# Antibody substitutions at a cold-shock protein interface

## The starting interface

The starting design is an antibody Fv modelled against a cold-shock protein from Bacillota. All structures and binding effects here are computational predictions rather than experimental measurements.

Target: MDKYDLVDREFSGTVEWFNAEKGFGYIKADDGECCFVHFSNLIMDGFKCLKDGQRVVFEKSLDNRGLSVKDVRVMKS

Starting design: VH: EVQLVESGGGLVQPGGSLRLSCAASGFTISTYEIHWVRQAPGKGLEWVAYINLYFGSTSYADSVKGRFTISADTSKNTAYLQMNSLRAEDTAVYYCARVADPRDLDNPESIDYWGQGTLVTVSS VL: DIQMTQSPSSLSASVGDRVTITCRASQSIYDLLAWYQQKPGKAPKLLIYSASSLQSGVPSRFSGSRSGTDFTLTISSLQPEDFATYYCQQGRGDVPKTFGQGTKVEIK

Predicted structure:
Amino acid sequence: MDKYDLVDREFSGTVEWFNAEKGFGYIKADDGECCFVHFSNLIMDGFKCLKDGQRVVFEKSLDNRGLSVKDVRVMKS
Amino acid sequence: EVQLVESGGGLVQPGGSLRLSCAASGFTISTYEIHWVRQAPGKGLEWVAYINLYFGSTSYADSVKGRFTISADTSKNTAYLQMNSLRAEDTAVYYCARVADPRDLDNPESIDYWGQGTLVTVSS
Amino acid sequence: DIQMTQSPSSLSASVGDRVTITCRASQSIYDLLAWYQQKPGKAPKLLIYSASSLQSGVPSRFSGSRSGTDFTLTISSLQPEDFATYYCQQGRGDVPKTFGQGTKVEIK
């Protein structure tokens, strides 16, 4: 997957798990990919963490871990 | 120059207690995750417990829950493993180990430095 | 808990051989797998983290790869200092860490 294939694409998915005490977890994107998420890529007020099962929107990026996420936001219900 | 030095091992009877110490140098433990990993004679590695000093949490393997307690004294740059109700199957070399910086995007769960270990023998 | 099944338990090889060790996770661990080398009487040493990333100071003859839940450590040309026991370890943050049972690499 090429960096330019990911530019300006929004994805959605469900948090598979996130360990707030370690600051990372994984998102199952709706397209089927499992994506690494680090707390530093969360866009939210206060303590940056996710909860298992939360619906999120995000961008995919190609970085030194390969495919990961950025600009992760929790979906409002 | 990162070093971890374990101490406090020895011979103890079943049902007894020991406290292991892990003195750290070359880094400050308050921003790291410290683990205990043990190895029974001639056997493989078994994770025992961690304390995450950056986030303030602990976790234990099922085999030691309720019997072992991990703690730290940041003023002494030292982690501890209190082992109570010891059993013969707890006989092992106990390694103190550091997980890489918990904020490391590339390497959040690997152990990058190990101590030399301290032997605990539980025998009547 | 996630079980890590390592194979083979031991192998004999000559200097210069290509050596392959495998580790299978009982369920998905993504790329959260590390490889360690342990010599007799010594503490383990980290070789590979995140399935395929080489730790600083580790020779480039070591490499790691992943296919689903199957992970491989490869030594491209075995050296005398590589005779040791190798362990994989899963580090999924939502479960307790577990190690494979080890693979002893012996001189032929």

Numbering runs sequentially along each chain. Light-chain Tyr30 and Leu32 cover an aromatic surface formed by target Trp17, Phe24 and Tyr26. The heavy-chain CDR-H3 loop reaches from target Phe24 to His38, Phe39, Asn64 and Arg65. Heavy-chain Glu33, Tyr50 and Phe55 meet the target loop bearing Glu21 and Lys22. Each mutant is made from, and compared with, the best design so far, called the working design.

## The CDR-H3 loop

With heavy-chain Asp106→Glu in place, predicted binding stays level. Both side chains hydrogen-bond to target Asn64, and both residues use their backbone to bond to Arg65. The longer glutamate adds packing against Asn64 without evident benefit, and it is not retained.

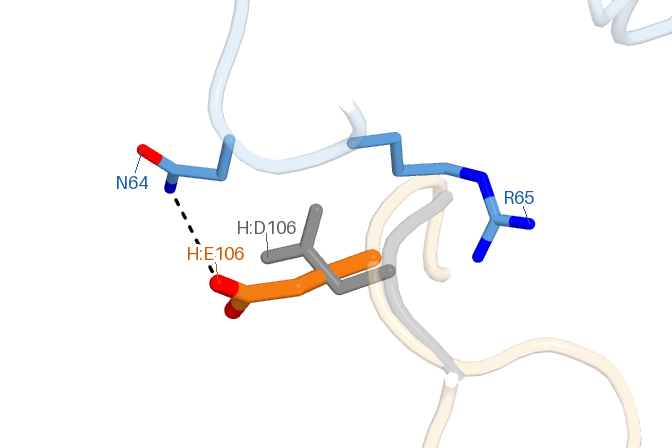
Heavy-chain Asp106→Glu beside target Asn64 and Arg65, with the old side chain gray, the new one orange and target residues blue. Each close-up shows one of several predicted models, with close polar atoms joined by dashes; only those that persist from model to model count as bonds in the text.

When it comes to heavy-chain Leu105→Arg, predicted binding gets better. Leucine only packs against target His38, whereas arginine keeps that contact and hydrogen-bonds to Ser40. A long side chain with a polar tip probably suits this site because it can serve both neighbours. This mutant becomes the working design.

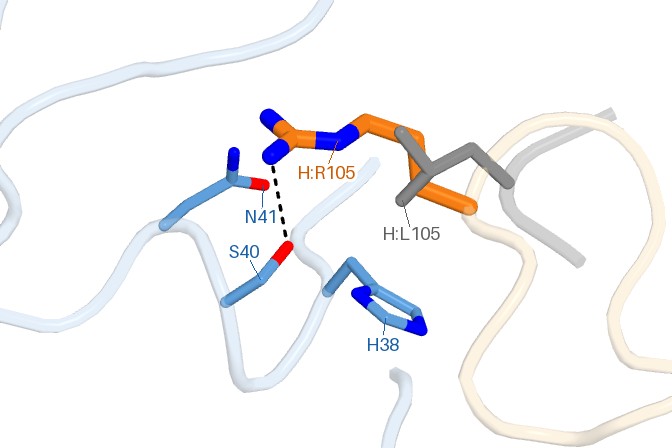
Heavy-chain Leu105→Arg with target His38, Ser40 and Asn41.

## The light-chain loops and CDR-H3

The mutant combining light-chain Tyr30→Ile, Leu32→Phe and Ser50→Met shows greatly reduced predicted binding. Beforehand, Tyr30 hydrogen-bonds to target Glu16 and Trp17 and lies against Trp17, Tyr26 and Cys34. Leu32 contacts Trp17, Phe24 and Tyr26, and Ser50 touches Arg65. The mutant cannot be placed reliably on the target and is dropped. Removing one ring while enlarging two other side chains may spoil the fit, but the effects cannot be separated.

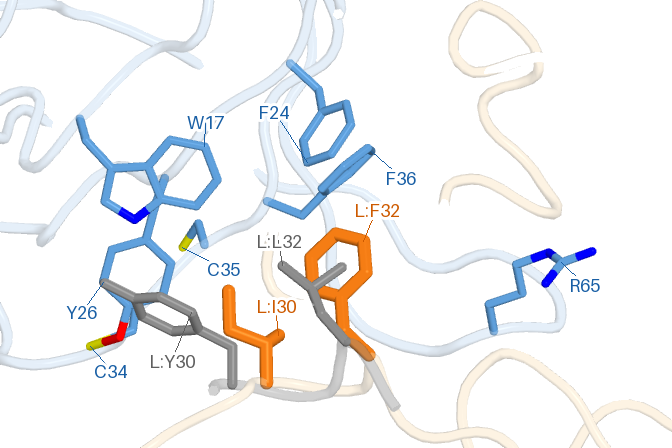
Light-chain Tyr30→Ile and Leu32→Phe near target Trp17, Phe24 and Tyr26.

A binder with heavy-chain Asp104→Asn and Asp106→Glu plus light-chain Gly91→Asp is predicted to be stronger than the working design. Heavy-chain position 104 only grazes target His38 before and after, as light-chain position 91 does Phe24. Glu106 keeps the backbone bond to target Arg65 and packs against Asn64, though it approaches the similarly charged Asp63. Light-chain Leu32 loses contact with target Phe24. These contacts do not explain the gain, and Glu106 alone was neutral earlier. All three substitutions are carried forward.

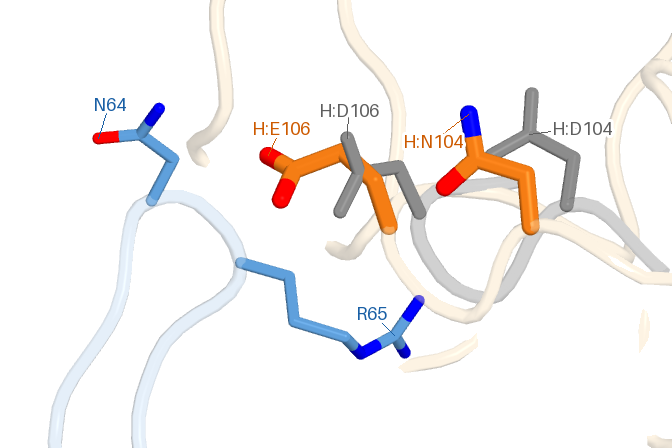
Heavy-chain Asp106→Glu and Asp104→Asn, with target Asn64 and Arg65.

With heavy-chain Pro108→Ala and light-chain Asp91→Gly and Lys97→Met in place, predicted binding falls sharply. Pro108 nests among target Phe24, Phe36 and His38, while alanine only brushes Phe36. Neither new light-chain residue holds a target contact, and heavy-chain Glu109 loses the salt bridge it now makes with target Arg65. Losing proline's packing and rigidity is a plausible cause, although this mutant does not isolate it. The set is discarded.

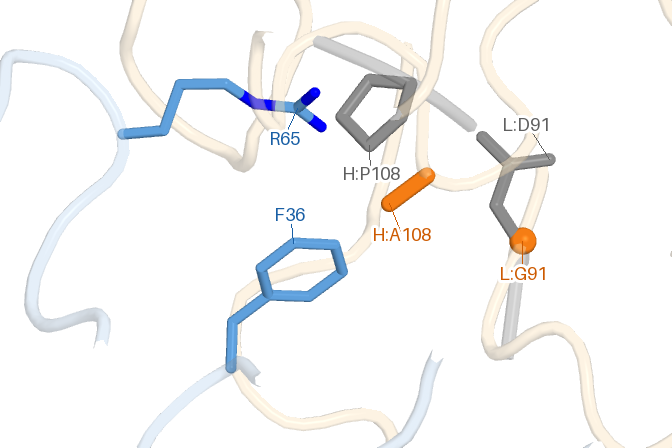
Heavy-chain Pro108→Ala and light-chain Asp91→Gly, with target Phe36 and Arg65 and the old binder laid onto the new pose.

For heavy-chain Val99→Asn together with light-chain Tyr30→Phe and Val95→Pro, predicted binding gets better. Phe30 gives up tyrosine's hydrogen bonds but packs against target Glu16, Trp17, Tyr26 and Cys34, suggesting that the hydroxyl is dispensable. The other two positions have no lasting target contact before or after, so any contribution is presumably indirect. Heavy-chain Glu33 and Tyr50 also shift from target Lys22 toward Glu21. No single substitution can be credited, and all three enter the working design.

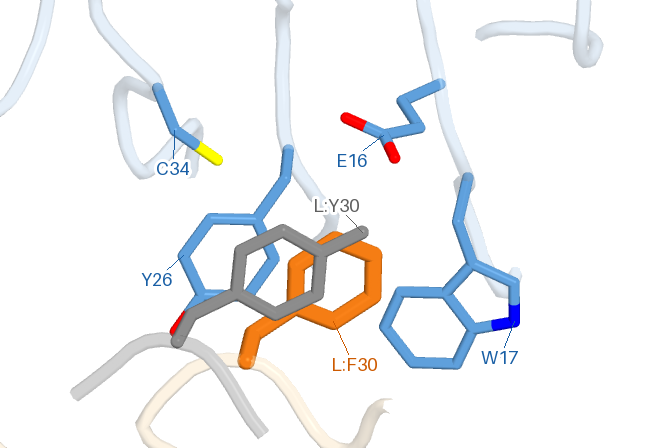
Light-chain Tyr30→Phe with target Glu16, Trp17, Tyr26 and Cys34.

The heavy-chain Glu109→Arg mutant shows much weaker predicted binding. Glutamate lies against target Phe24 and forms a salt bridge with Arg65. Arginine does neither, and instead contacts Phe36 in a different binding pose. Reversing the charge probably turns attraction to target Arg65 into repulsion, and Glu109 stays.

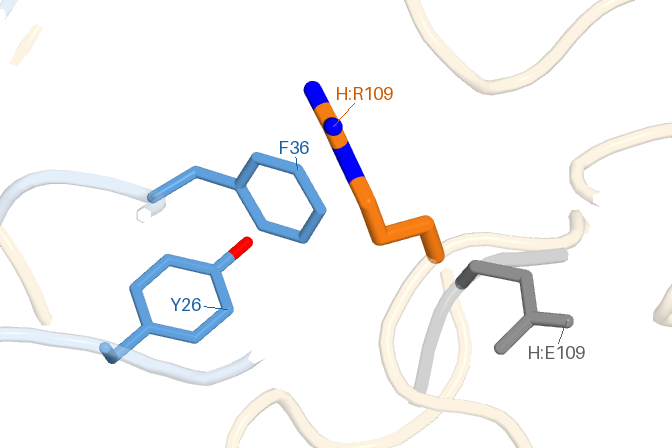
Heavy-chain Glu109→Arg with target Tyr26 and Phe36, the old binder laid onto the new pose.

A binder with light-chain Gly93→Phe is predicted to be far weaker than the working design. The glycine has no persistent target contact at this stage, yet replacing it leaves no dependable model of the complex. There may be no room for a ring beside target Trp17 and Asn19, or the loop may need glycine's backbone freedom. Glycine is kept.

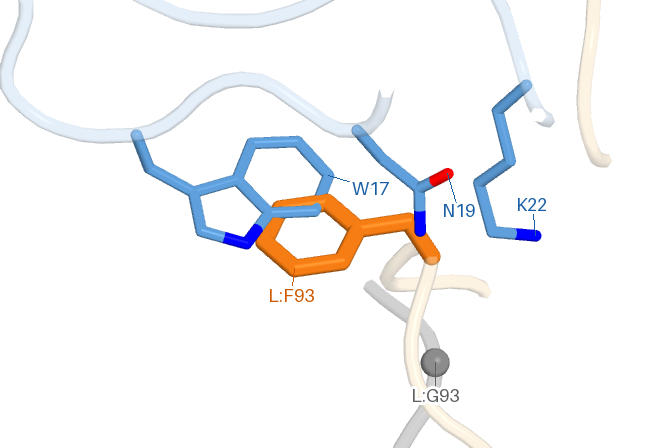
Light-chain Gly93→Phe near target Trp17, Asn19 and Lys22, with the mutant laid onto the working design's pose.

## The heavy-chain loops

With heavy-chain Ser57→Leu, Arg103→Lys and Arg105→Glu in place, predicted binding falls steeply. Leu57 replaces a hydrogen bond to target Glu21 with packing, and position 103 remains marginal. Glu105 still contacts target His38 but trades the Ser40 bond for one to Asn41 and a salt bridge with Lys70. The pose shifts, so these new polar contacts may come at the expense of the overall fit. None of the three is retained.

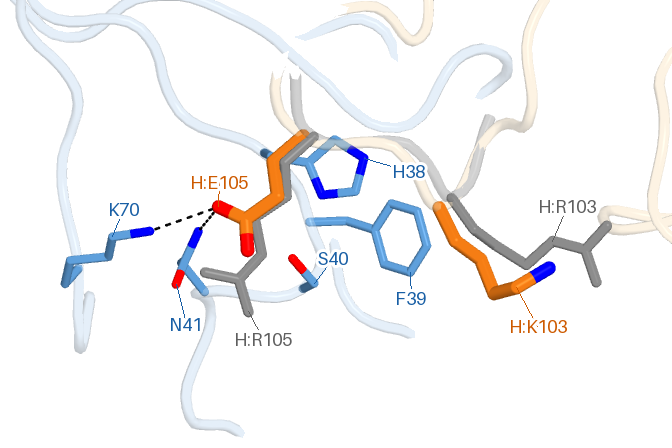
Heavy-chain Arg105→Glu and Arg103→Lys with target His38, Ser40, Asn41 and Lys70.

In the case of heavy-chain Thr31→Asn, predicted binding stays where it was. Neither residue engages the target, which probably explains the tolerance. Heavy-chain Glu33 regains its salt bridge with target Lys22 without a net benefit, and the working design is unchanged.

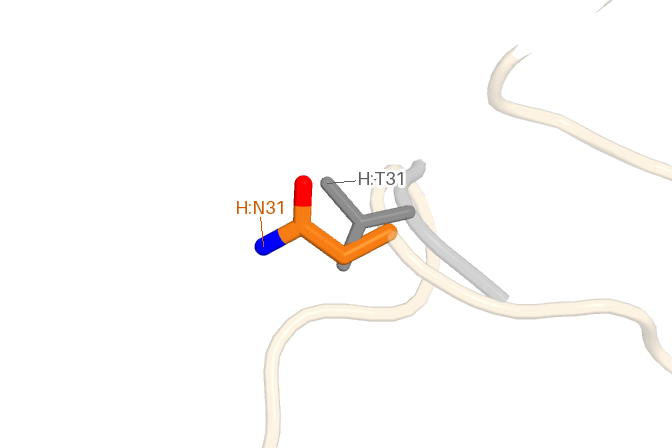
Heavy-chain Thr31→Asn, with no target residue close enough to draw.

The heavy-chain Ile29→Val mutant shows essentially unchanged predicted binding. This shortens a hydrophobic side chain that makes no steady target contact in either form. A hydrogen bond appears between heavy-chain Asn52 and target Glu21, but Ile29 is kept.

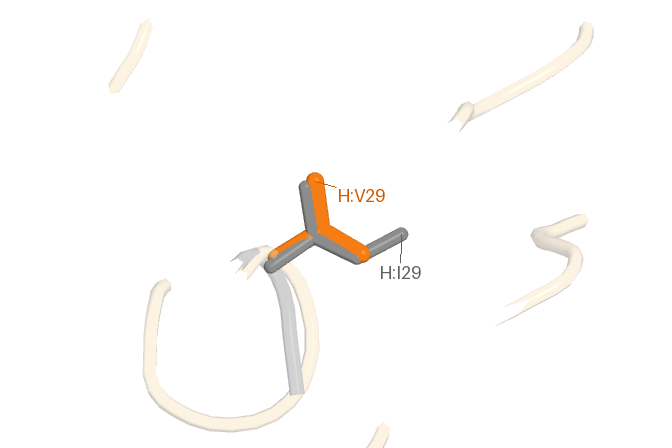
Heavy-chain Ile29→Val, with no target residue within drawing range.

## Aromatic contacts and charged edges

A binder with heavy-chain Arg105→Asp and light-chain Phe30→Trp and Arg92→Phe is predicted to be much weaker than the working design. The mutant has no credible pose, so its contacts cannot be read. Aspartate is probably too short to bridge target His38 and Ser40 as arginine does. Both light-chain positions normally rest on target Trp17, which the new rings may crowd. The cause remains unresolved, and the set is dropped.

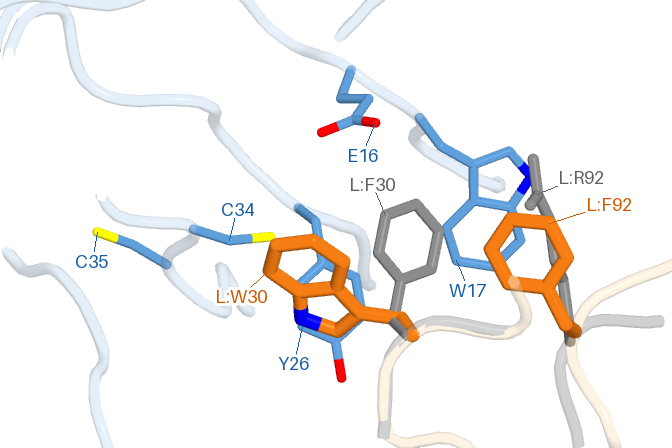
Light-chain Phe30→Trp and Arg92→Phe near target Glu16, Trp17, Tyr26 and Cys34, with the mutant laid onto the working design's pose.

With light-chain Asp31→Met in place, predicted binding falls. Aspartate hydrogen-bonds to target Tyr26, whereas methionine makes only glancing contact. Heavy-chain contacts around target Glu21 and Lys22 also rearrange. This edge of the aromatic surface appears to prefer a polar partner, and Asp31 stays.

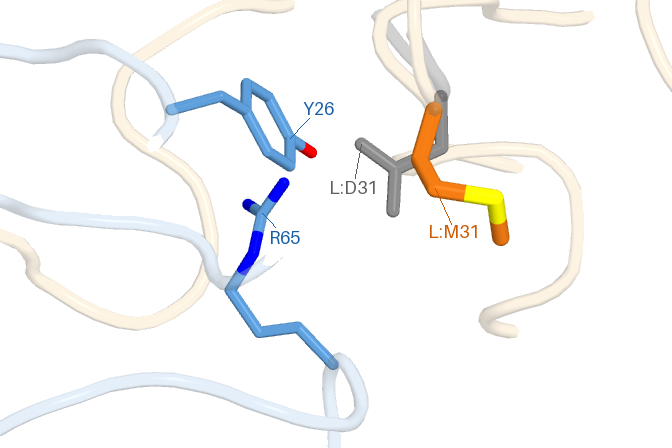
Light-chain Asp31→Met with target Tyr26 and Arg65.

When heavy-chain Arg105→Leu and Glu106→Asp are combined with light-chain Phe30→Tyr, predicted binding gets worse. All three restore starting residues. Leu105 loses the bond to target Ser40, and Asp106 lacks the backbone bond to Arg65, while Tyr30 recovers its bonds to Glu16 and Trp17. The decline fits the earlier benefit of Arg105 alone, though the other reversions may contribute. The working design stands.

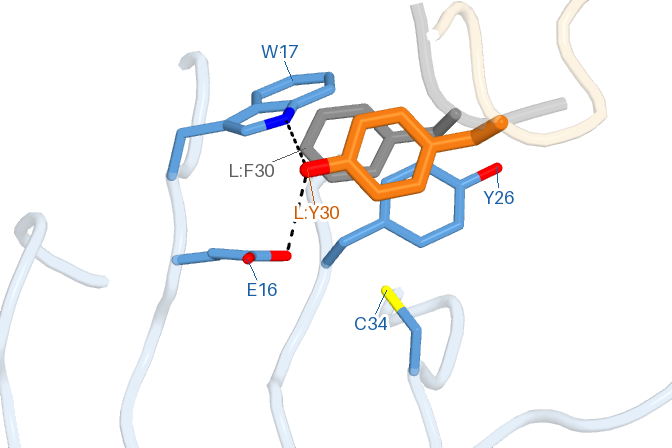
Light-chain Phe30→Tyr with target Glu16, Trp17, Tyr26 and Cys34.

The heavy-chain Phe55→Trp mutant shows greatly reduced predicted binding. Phenylalanine sits against target Glu21 and Phe47, while tryptophan yields no trustworthy placement of the antibody. The larger double ring probably exceeds the available space, and Phe55 remains.

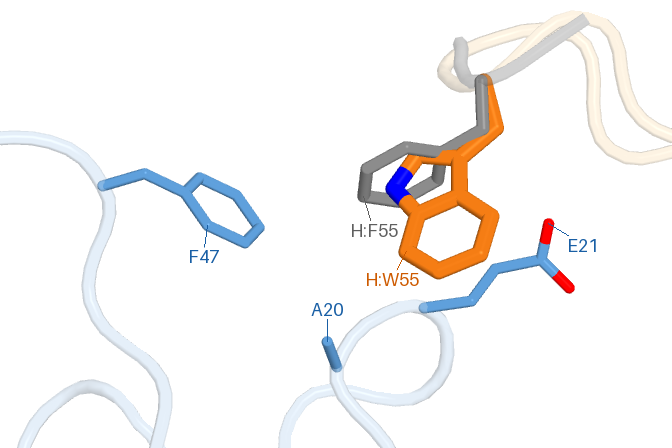
Heavy-chain Phe55→Trp near target Ala20, Glu21 and Phe47, with the mutant laid onto the working design's pose.

A binder with light-chain Lys97→Thr is predicted to be stronger than the working design. Lysine places a positive charge near target Lys22, and threonine removes it without making a contact of its own. Heavy-chain Glu33 and Tyr50 return from target Glu21 to Lys22, and heavy-chain Tyr54 packs against target Phe39. Relief of repulsion is the likely explanation. Methionine also removed this charge, but the substitutions accompanying it may have masked any benefit. Thr97 is retained.

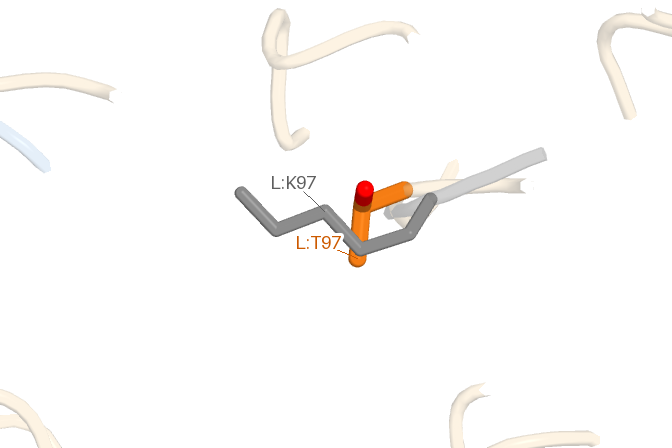
Light-chain Lys97→Thr, with no target residue near enough to show.

## The resulting interface

The Lys97→Thr mutant is the best design overall, with a confidently modelled interface and far stronger predicted binding than the start. It carries heavy-chain Val99→Asn, Asp104→Asn, Leu105→Arg and Asp106→Glu, and light-chain Tyr30→Phe, Gly91→Asp, Val95→Pro and Lys97→Thr.

Final design: VH: EVQLVESGGGLVQPGGSLRLSCAASGFTISTYEIHWVRQAPGKGLEWVAYINLYFGSTSYADSVKGRFTISADTSKNTAYLQMNSLRAEDTAVYYCARNADPRNRENPESIDYWGQGTLVTVSS VL: DIQMTQSPSSLSASVGDRVTITCRASQSIFDLLAWYQQKPGKAPKLLIYSASSLQSGVPSRFSGSRSGTDFTLTISSLQPEDFATYYCQQDRGDPPTTFGQGTKVEIK

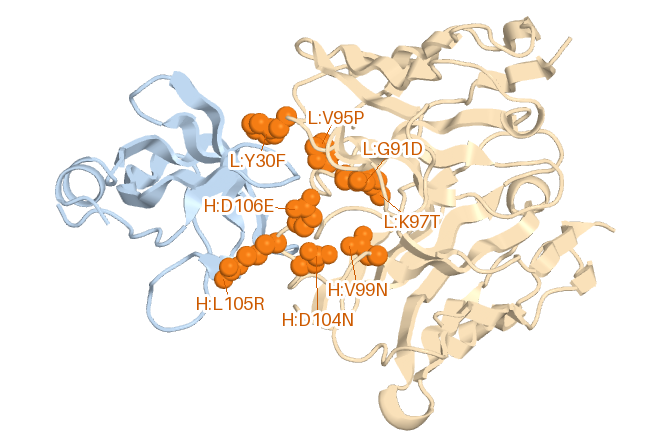
The final complex, with the target pale blue, the binder pale orange and side chains that differ from the start as orange spheres.

The predictions favor close, moderately sized packing on the target's aromatic surface. Light-chain Phe30 and Leu32 cover target Trp17 and Tyr26, heavy-chain Pro108 sits among Phe24, Phe36 and His38, and heavy-chain Phe55 meets Phe47. Around this surface they favor matched polar groups: a long hydrogen-bond donor at heavy-chain 105 for target Ser40, an acid at heavy-chain 109 for Arg65, and an acceptor at light-chain 31 for Tyr26. Near target Lys22, a neutral residue at light-chain 97 is preferred.

The predictions disfavor added bulk at heavy-chain 55 or light-chain 93, and positive charge facing target Lys22 or Arg65. With less certainty, because the substitutions came in groups, they also argue against an acid at heavy-chain 105, loss of heavy-chain Pro108, and larger rings crowded against target Trp17.